Engineer: The target is the type IV pilus assembly protein PilZ from Alteromonadales.

Target sequence: MVTLEVQFDSLAQLFRAYMPFVRHGGLFFVSSHEYQLGDWVEARYRLPESAEWHEFGGKVVWINPLGSQGGRPPGVGIAFGDEQNPHKPRIEQLLADQLGSNQLTSTM

Starting minibinder: STPEDREGVRLFDQLKSFPEELANIDGAVRKLRKILKLASPKNRRRFLKKLKEYAEYMFDEAKKKVLGLVKEVEQ

Predicted structure:
Amino acid sequence: MVTLEVQFDSLAQLFRAYMPFVRHGGLFFVSSHEYQLGDWVEARYRLPESAEWHEFGGKVVWINPLGSQGGRPPGVGIAFGDEQNPHKPRIEQLLADQLGSNQLTSTM
Amino acid sequence: STPEDREGVRLFDQLKSFPEELANIDGAVRKLRKILKLASPKNRRRFLKKLKEYAEYMFDEAKKKVLGLVKEVEQ
């Protein structure tokens, strides 16, 4: 069983992976494995300039399939589990603190 | 397939490849409306089915806007 993982090297990379439109937030992971919406997967991520891995389990809520011509590798979005998850507020605070006038979900 | 239909497919794939584009839900809905108008009837039905599936996992305002677009197009 493969655990999805990503090490974010920059806030820009984190911003591109973060899915604020998902209920309770979510993260996009590059993967060539085939998934279906609703699949339960285990995942972990590491934030920029941190050695700590944050682990969570969640459902697949977004799919960029193998063979897509959209200009980005195939992968899946995994939802954080509930309203009280620590990942959504951690990521949103980090992105708000580092981008000045750029807001996560409130910008165009 | 027509050039318009192929462009619709390309634009839909591009949106799926960059899910952060949906952080601006109003902009994403405008882009989706264009995509659905370009697509052939077959691809339009496929895209609408996918949009319904994705909307289930969106927060309430985004879900409402995406499903509203679906209903508009299905009429």

All structures and effects on binding here are computed, not measured.

What does L22F do in the first round?

Analyst: It gives a large predicted loss. Binder L22, in helix 2, rests against target F21 and W62, whereas the variant cannot be placed reliably. The larger ring may fit poorly in this parent sequence.

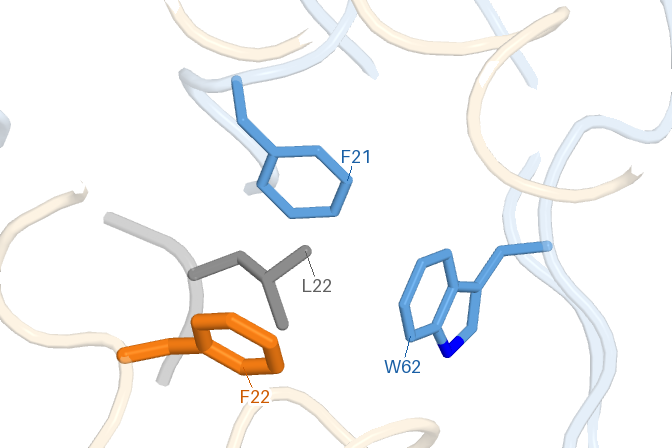
L22F is overlaid on the parent's pose near target F21 and W62, with the old side chain gray, the new one orange and target residues blue. Only one of the repeated predictions is pictured each time, with dashes for its possible hydrogen bonds; some don't hold up in repeat predictions, and the text doesn't count them.

Engineer: What about D60E, in helix 5?

Analyst: The calculation strongly disfavors it. Binder D60 only grazes target R23, and the glutamate version has no dependable pose. The charge is unchanged, and so faint a contact does not explain the result.

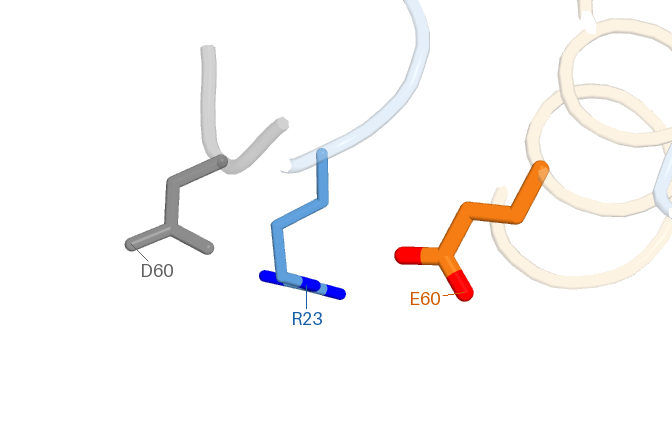
D60E is superimposed on the parent's pose beside target R23.

Engineer: And E20D together with Y57I?

Analyst: That pair ranks far lower. Binder E20 forms salt bridges with target R16 and R72, while binder Y57 lies against target V61 and shares a backbone hydrogen bond with R23. The variant's placement is uncertain. A shorter acid or a missing ring could be responsible, but the two cannot be separated.

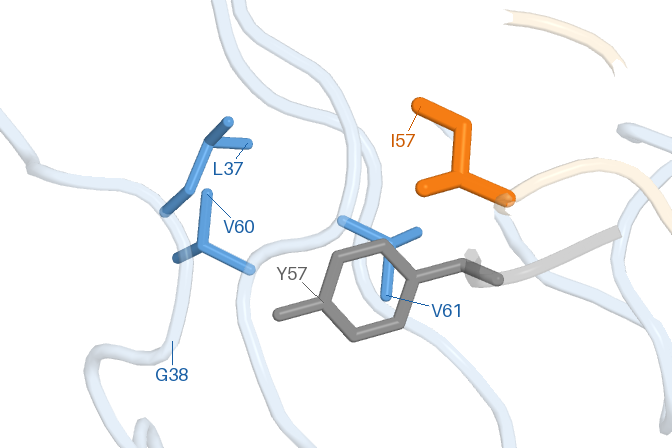
Y57I is shown with target L37, G38, V60 and V61.

Engineer: How do S17H and Y54F fare together?

Analyst: They are predicted to weaken binding greatly. Binder S17 hydrogen-bonds to target N64 and S68. Binder Y54, in helix 4, touches target L37 and W62 and hydrogen-bonds to the I63 backbone. Both hydroxyls disappear and position 17 grows, but with no reliable pose, neither edit can be singled out.

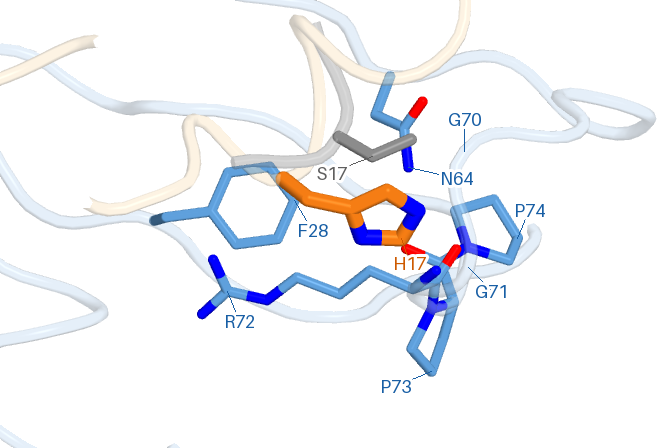
S17H is laid onto the parent's pose among target F28, N64, G70, G71, R72, P73 and P74.

Engineer: What happens with Y57F alone?

Analyst: It ranks about the same, so the parent sequence keeps tyrosine. Phenylalanine preserves both the packing against target V61 and the backbone bond with R23, suggesting that the hydroxyl contributes little.

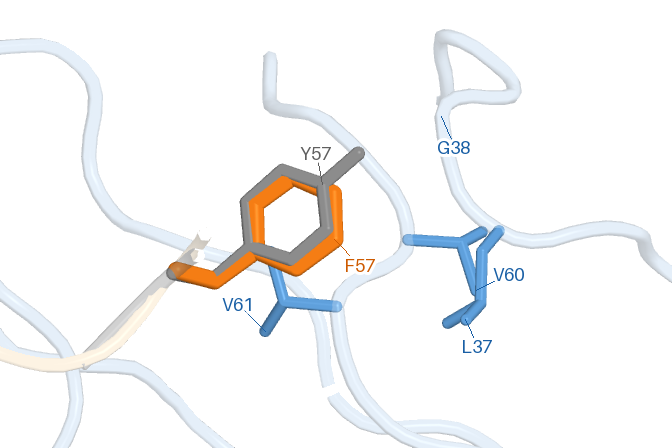
Y57F appears beside target L37, G38, V60 and V61.

Engineer: Back at binder position 22, what does L22Y do?

Analyst: It is expected to reduce affinity sharply. No trustworthy arrangement replaces leucine's contacts with target F21 and W62. As with phenylalanine, this parent seems to accommodate an aromatic ring poorly here.

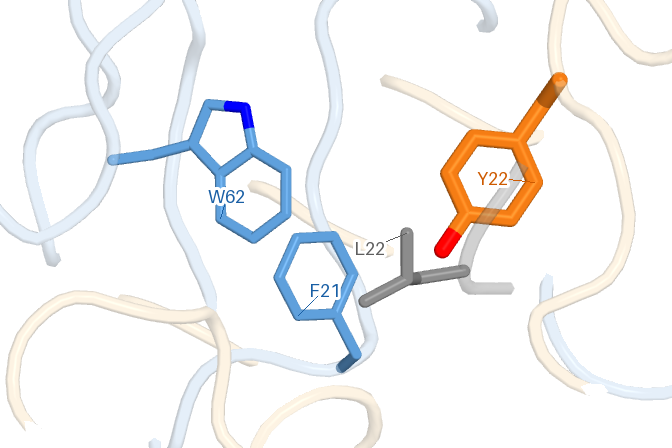
L22Y is overlaid on the parent's pose next to target F21 and W62.

Engineer: And F18T, in the loop after helix 1?

Analyst: That is a predicted loss. Binder F18 leans on target R72, and the variant's pose is unresolved. An aromatic face can pair with arginine's flat, charged end, which threonine probably cannot replace.

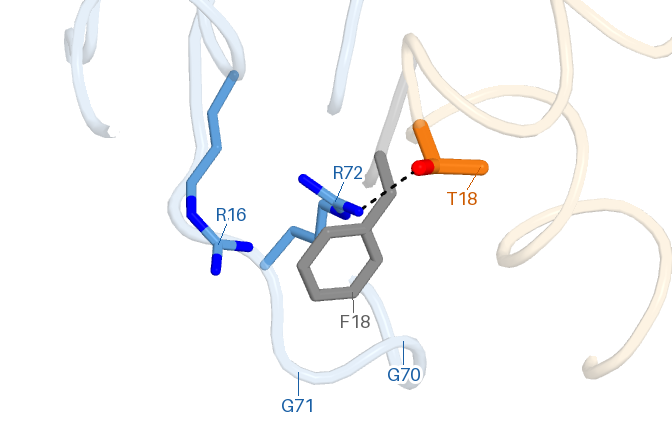
F18T is drawn with target R16, G70, G71 and R72.

Engineer: How does A23L compare?

Analyst: It ranks far below the parent. Binder A23, in helix 2, sits against target P20. The leucine variant has no convincing placement, so crowding at this close approach is only an inference.

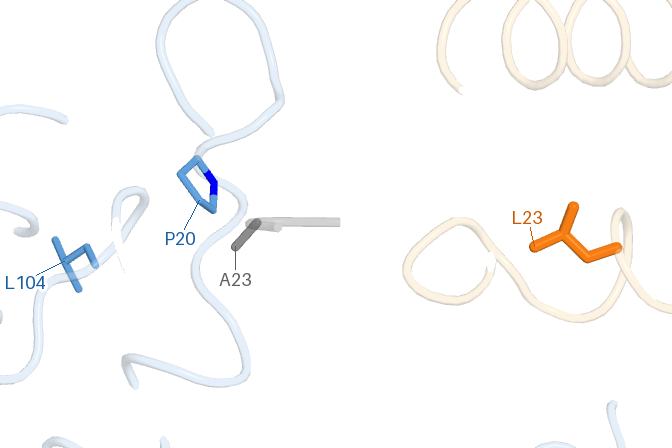
A23L is superimposed on the parent's pose near target P20 and L104.

Engineer: What about L15V, in helix 1?

Analyst: It is disfavored by the calculation. Binder L15 just brushes target W62, and the valine version cannot be positioned with confidence. Valine generally suits helices less well, but the contacts themselves offer little explanation.

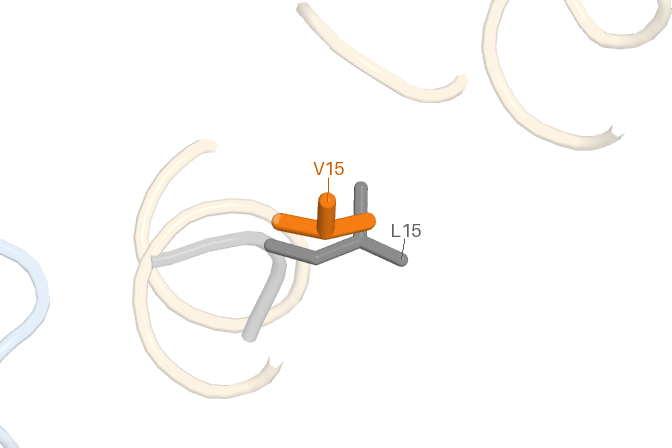
L15V is shown with no target residue close enough to draw.

Engineer: What does Y54N do?

Analyst: A large loss is predicted, with no reliable pose. Asparagine can form hydrogen bonds, but it probably lacks both tyrosine's reach to the target I63 backbone and the surface to cover L37 and W62.

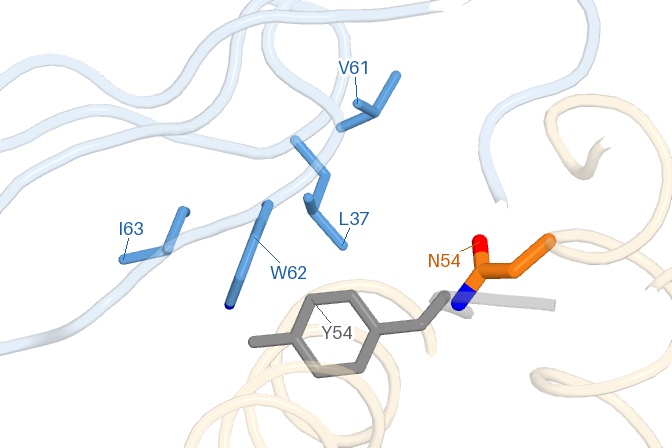
Y54N appears with target L37, V61, W62 and I63.

Engineer: And P19V combined with Y54W?

Analyst: The combination is predicted to weaken binding substantially. Binder P19, in helix 2, nestles among target M19, F21, F28 and W62. Valine changes that shape, while tryptophan removes the hydroxyl at binder position 54. The resulting complex is uncertain, and either edit could be the cause.

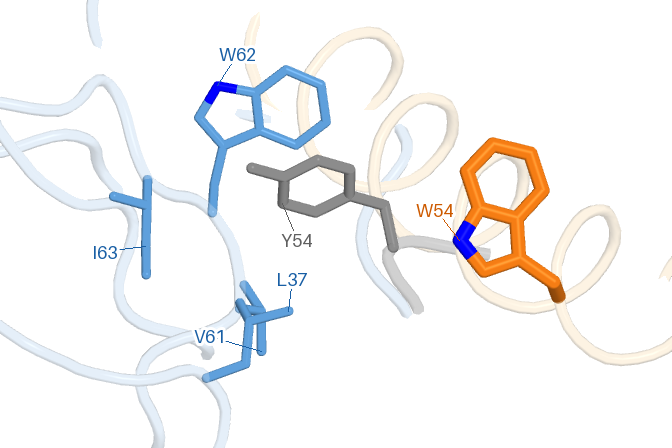
Y54W is laid onto the parent's pose beside target L37, V61, W62 and I63.

Engineer: How about E53H with Y57W?

Analyst: They rank much lower, leaving the starting design as the parent sequence. Binder E53 scarcely reaches target L37, while binder Y57 contacts target V61 and R23. Tryptophan might be too bulky, but there is no dependable pose, and histidine may contribute too.

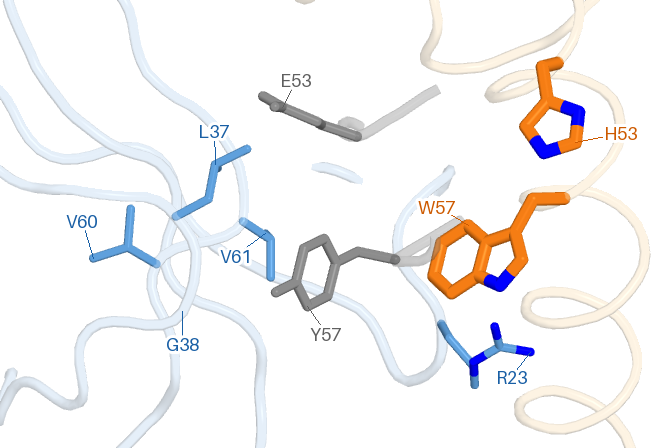
Y57W and E53H are overlaid on the parent's pose near target R23, L37, G38, V60 and V61.

Engineer: What does F59T do, in the loop before helix 5?

Analyst: It brings a large predicted gain and enters the parent sequence. Binder F59 touches target P20 and F21 and bonds backbone to backbone with F21. Threonine keeps both F21 interactions but gives up P20, and binder E56 loses its backbone hydrogen bond to target R23. Those losses do not explain the gain, though a smaller, polar residue may suit the loop better.

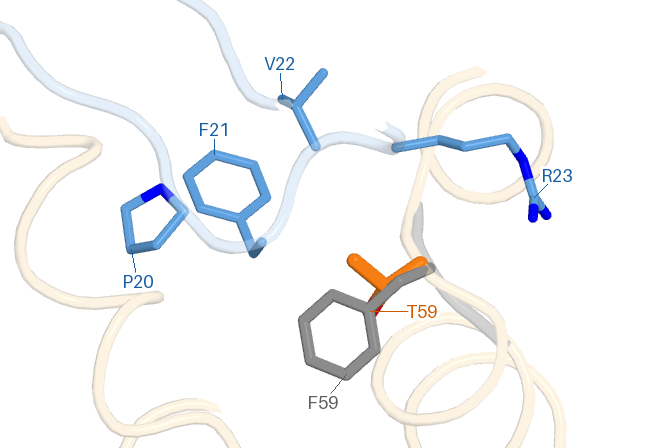
F59T is shown with target P20, F21, V22 and R23.

Engineer: On that parent, what do K16M and S17A do?

Analyst: Together they are expected to enhance affinity, and both carry forward. At the end of helix 1, binder M16 keeps the backbone hydrogen bond to target W62 and adds packing against it. Binder A17 gives up serine's bonds to target N64 and S68 but retains the G70 contact and a backbone bond to R72. Elsewhere, binder E56 regains its bond to target R23, while binder D60 loses a salt bridge it makes with R23 in the F59T parent. Methionine's nonpolar contact may outweigh the lost polar ones, but neither edit is isolated.

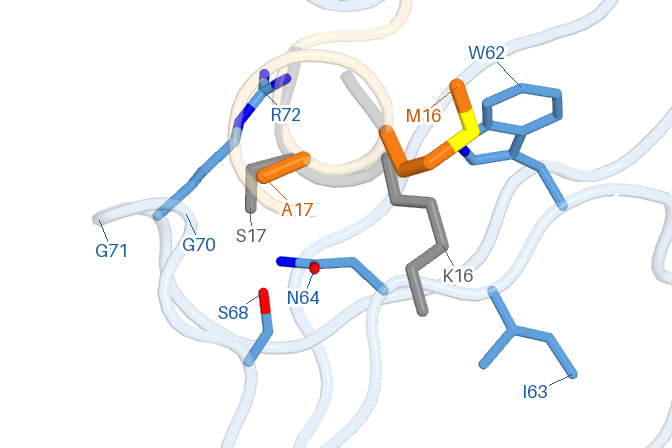
S17A and K16M appear with target W62, I63, N64, S68, G70, G71 and R72.

Engineer: What about M58I?

Analyst: It is heavily disfavored, so methionine stays. Either residue in this binder loop touches target F21 and makes a backbone hydrogen bond to R23, but binder P19 loses contact with target W62 in the variant. Branching near the backbone may shift how the binder sits.

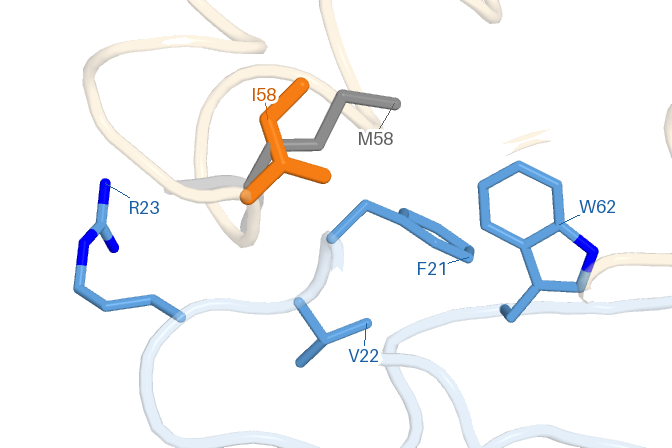
M58I is drawn beside target F21, V22, R23 and W62.

Engineer: And L22F on the current parent sequence?

Analyst: Here it is predicted to strengthen binding, and it is kept. Like leucine, binder F22 meets target F21 and W62, perhaps now with a better aromatic fit. Binder D13 loses its contacts with target Q69, and binder A17 its backbone bond to target R72. The same edit ranks far lower in the first round, so its effect appears to depend on F59T, K16M or S17A, though which is unresolved.

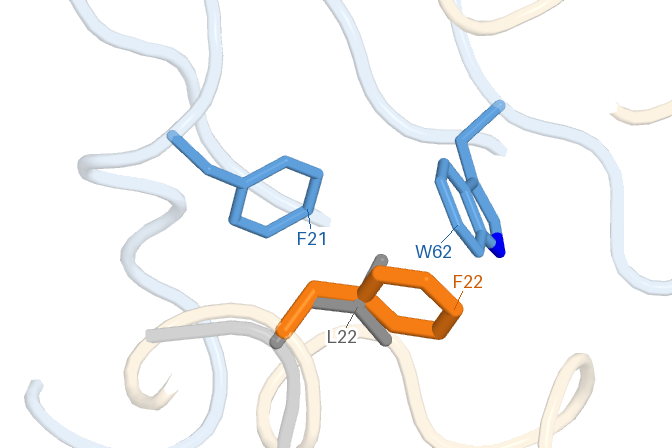
L22F is shown against target F21 and W62.

Engineer: Which design ranks highest overall?

Analyst: The one carrying K16M, S17A, L22F and F59T. It ranks far above the start and has a confidently predicted interface.

Its sequence: STPEDREGVRLFDQLMAFPEEFANIDGAVRKLRKILKLASPKNRRRFLKKLKEYAEYMTDEAKKKVLGLVKEVEQ

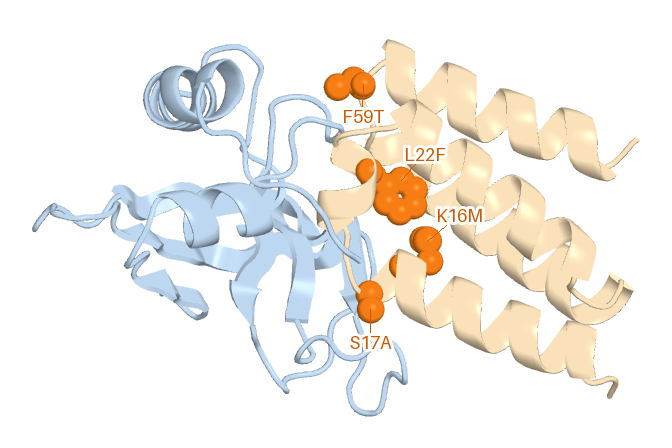
The whole final complex shows the target in pale blue and the binder in pale orange, with side chains that differ from the start as orange spheres.

Engineer: What does this target want from a binder?

Analyst: The predictions favor nonpolar cover over target F21 and W62, supplied by binder M16, P19, F22, Y54 and M58. Hydrogen bonds involving the backbone surround that patch, linking binder 16 to target W62, 54 to I63, 57 to R23 and 59 to F21. Binder F18 and the acidic E20 complement target R72.

On the binder, they favor tyrosine at 54, tyrosine or phenylalanine at 57, alanine at 23, threonine over phenylalanine at 59, and alanine at 17 when paired with M16. Phenylalanine at 22 is favored only alongside the other retained edits. The predictions argue against leucine at 23, losing the ring at 18 or 54, and even the conservative-looking L15V, M58I and D60E.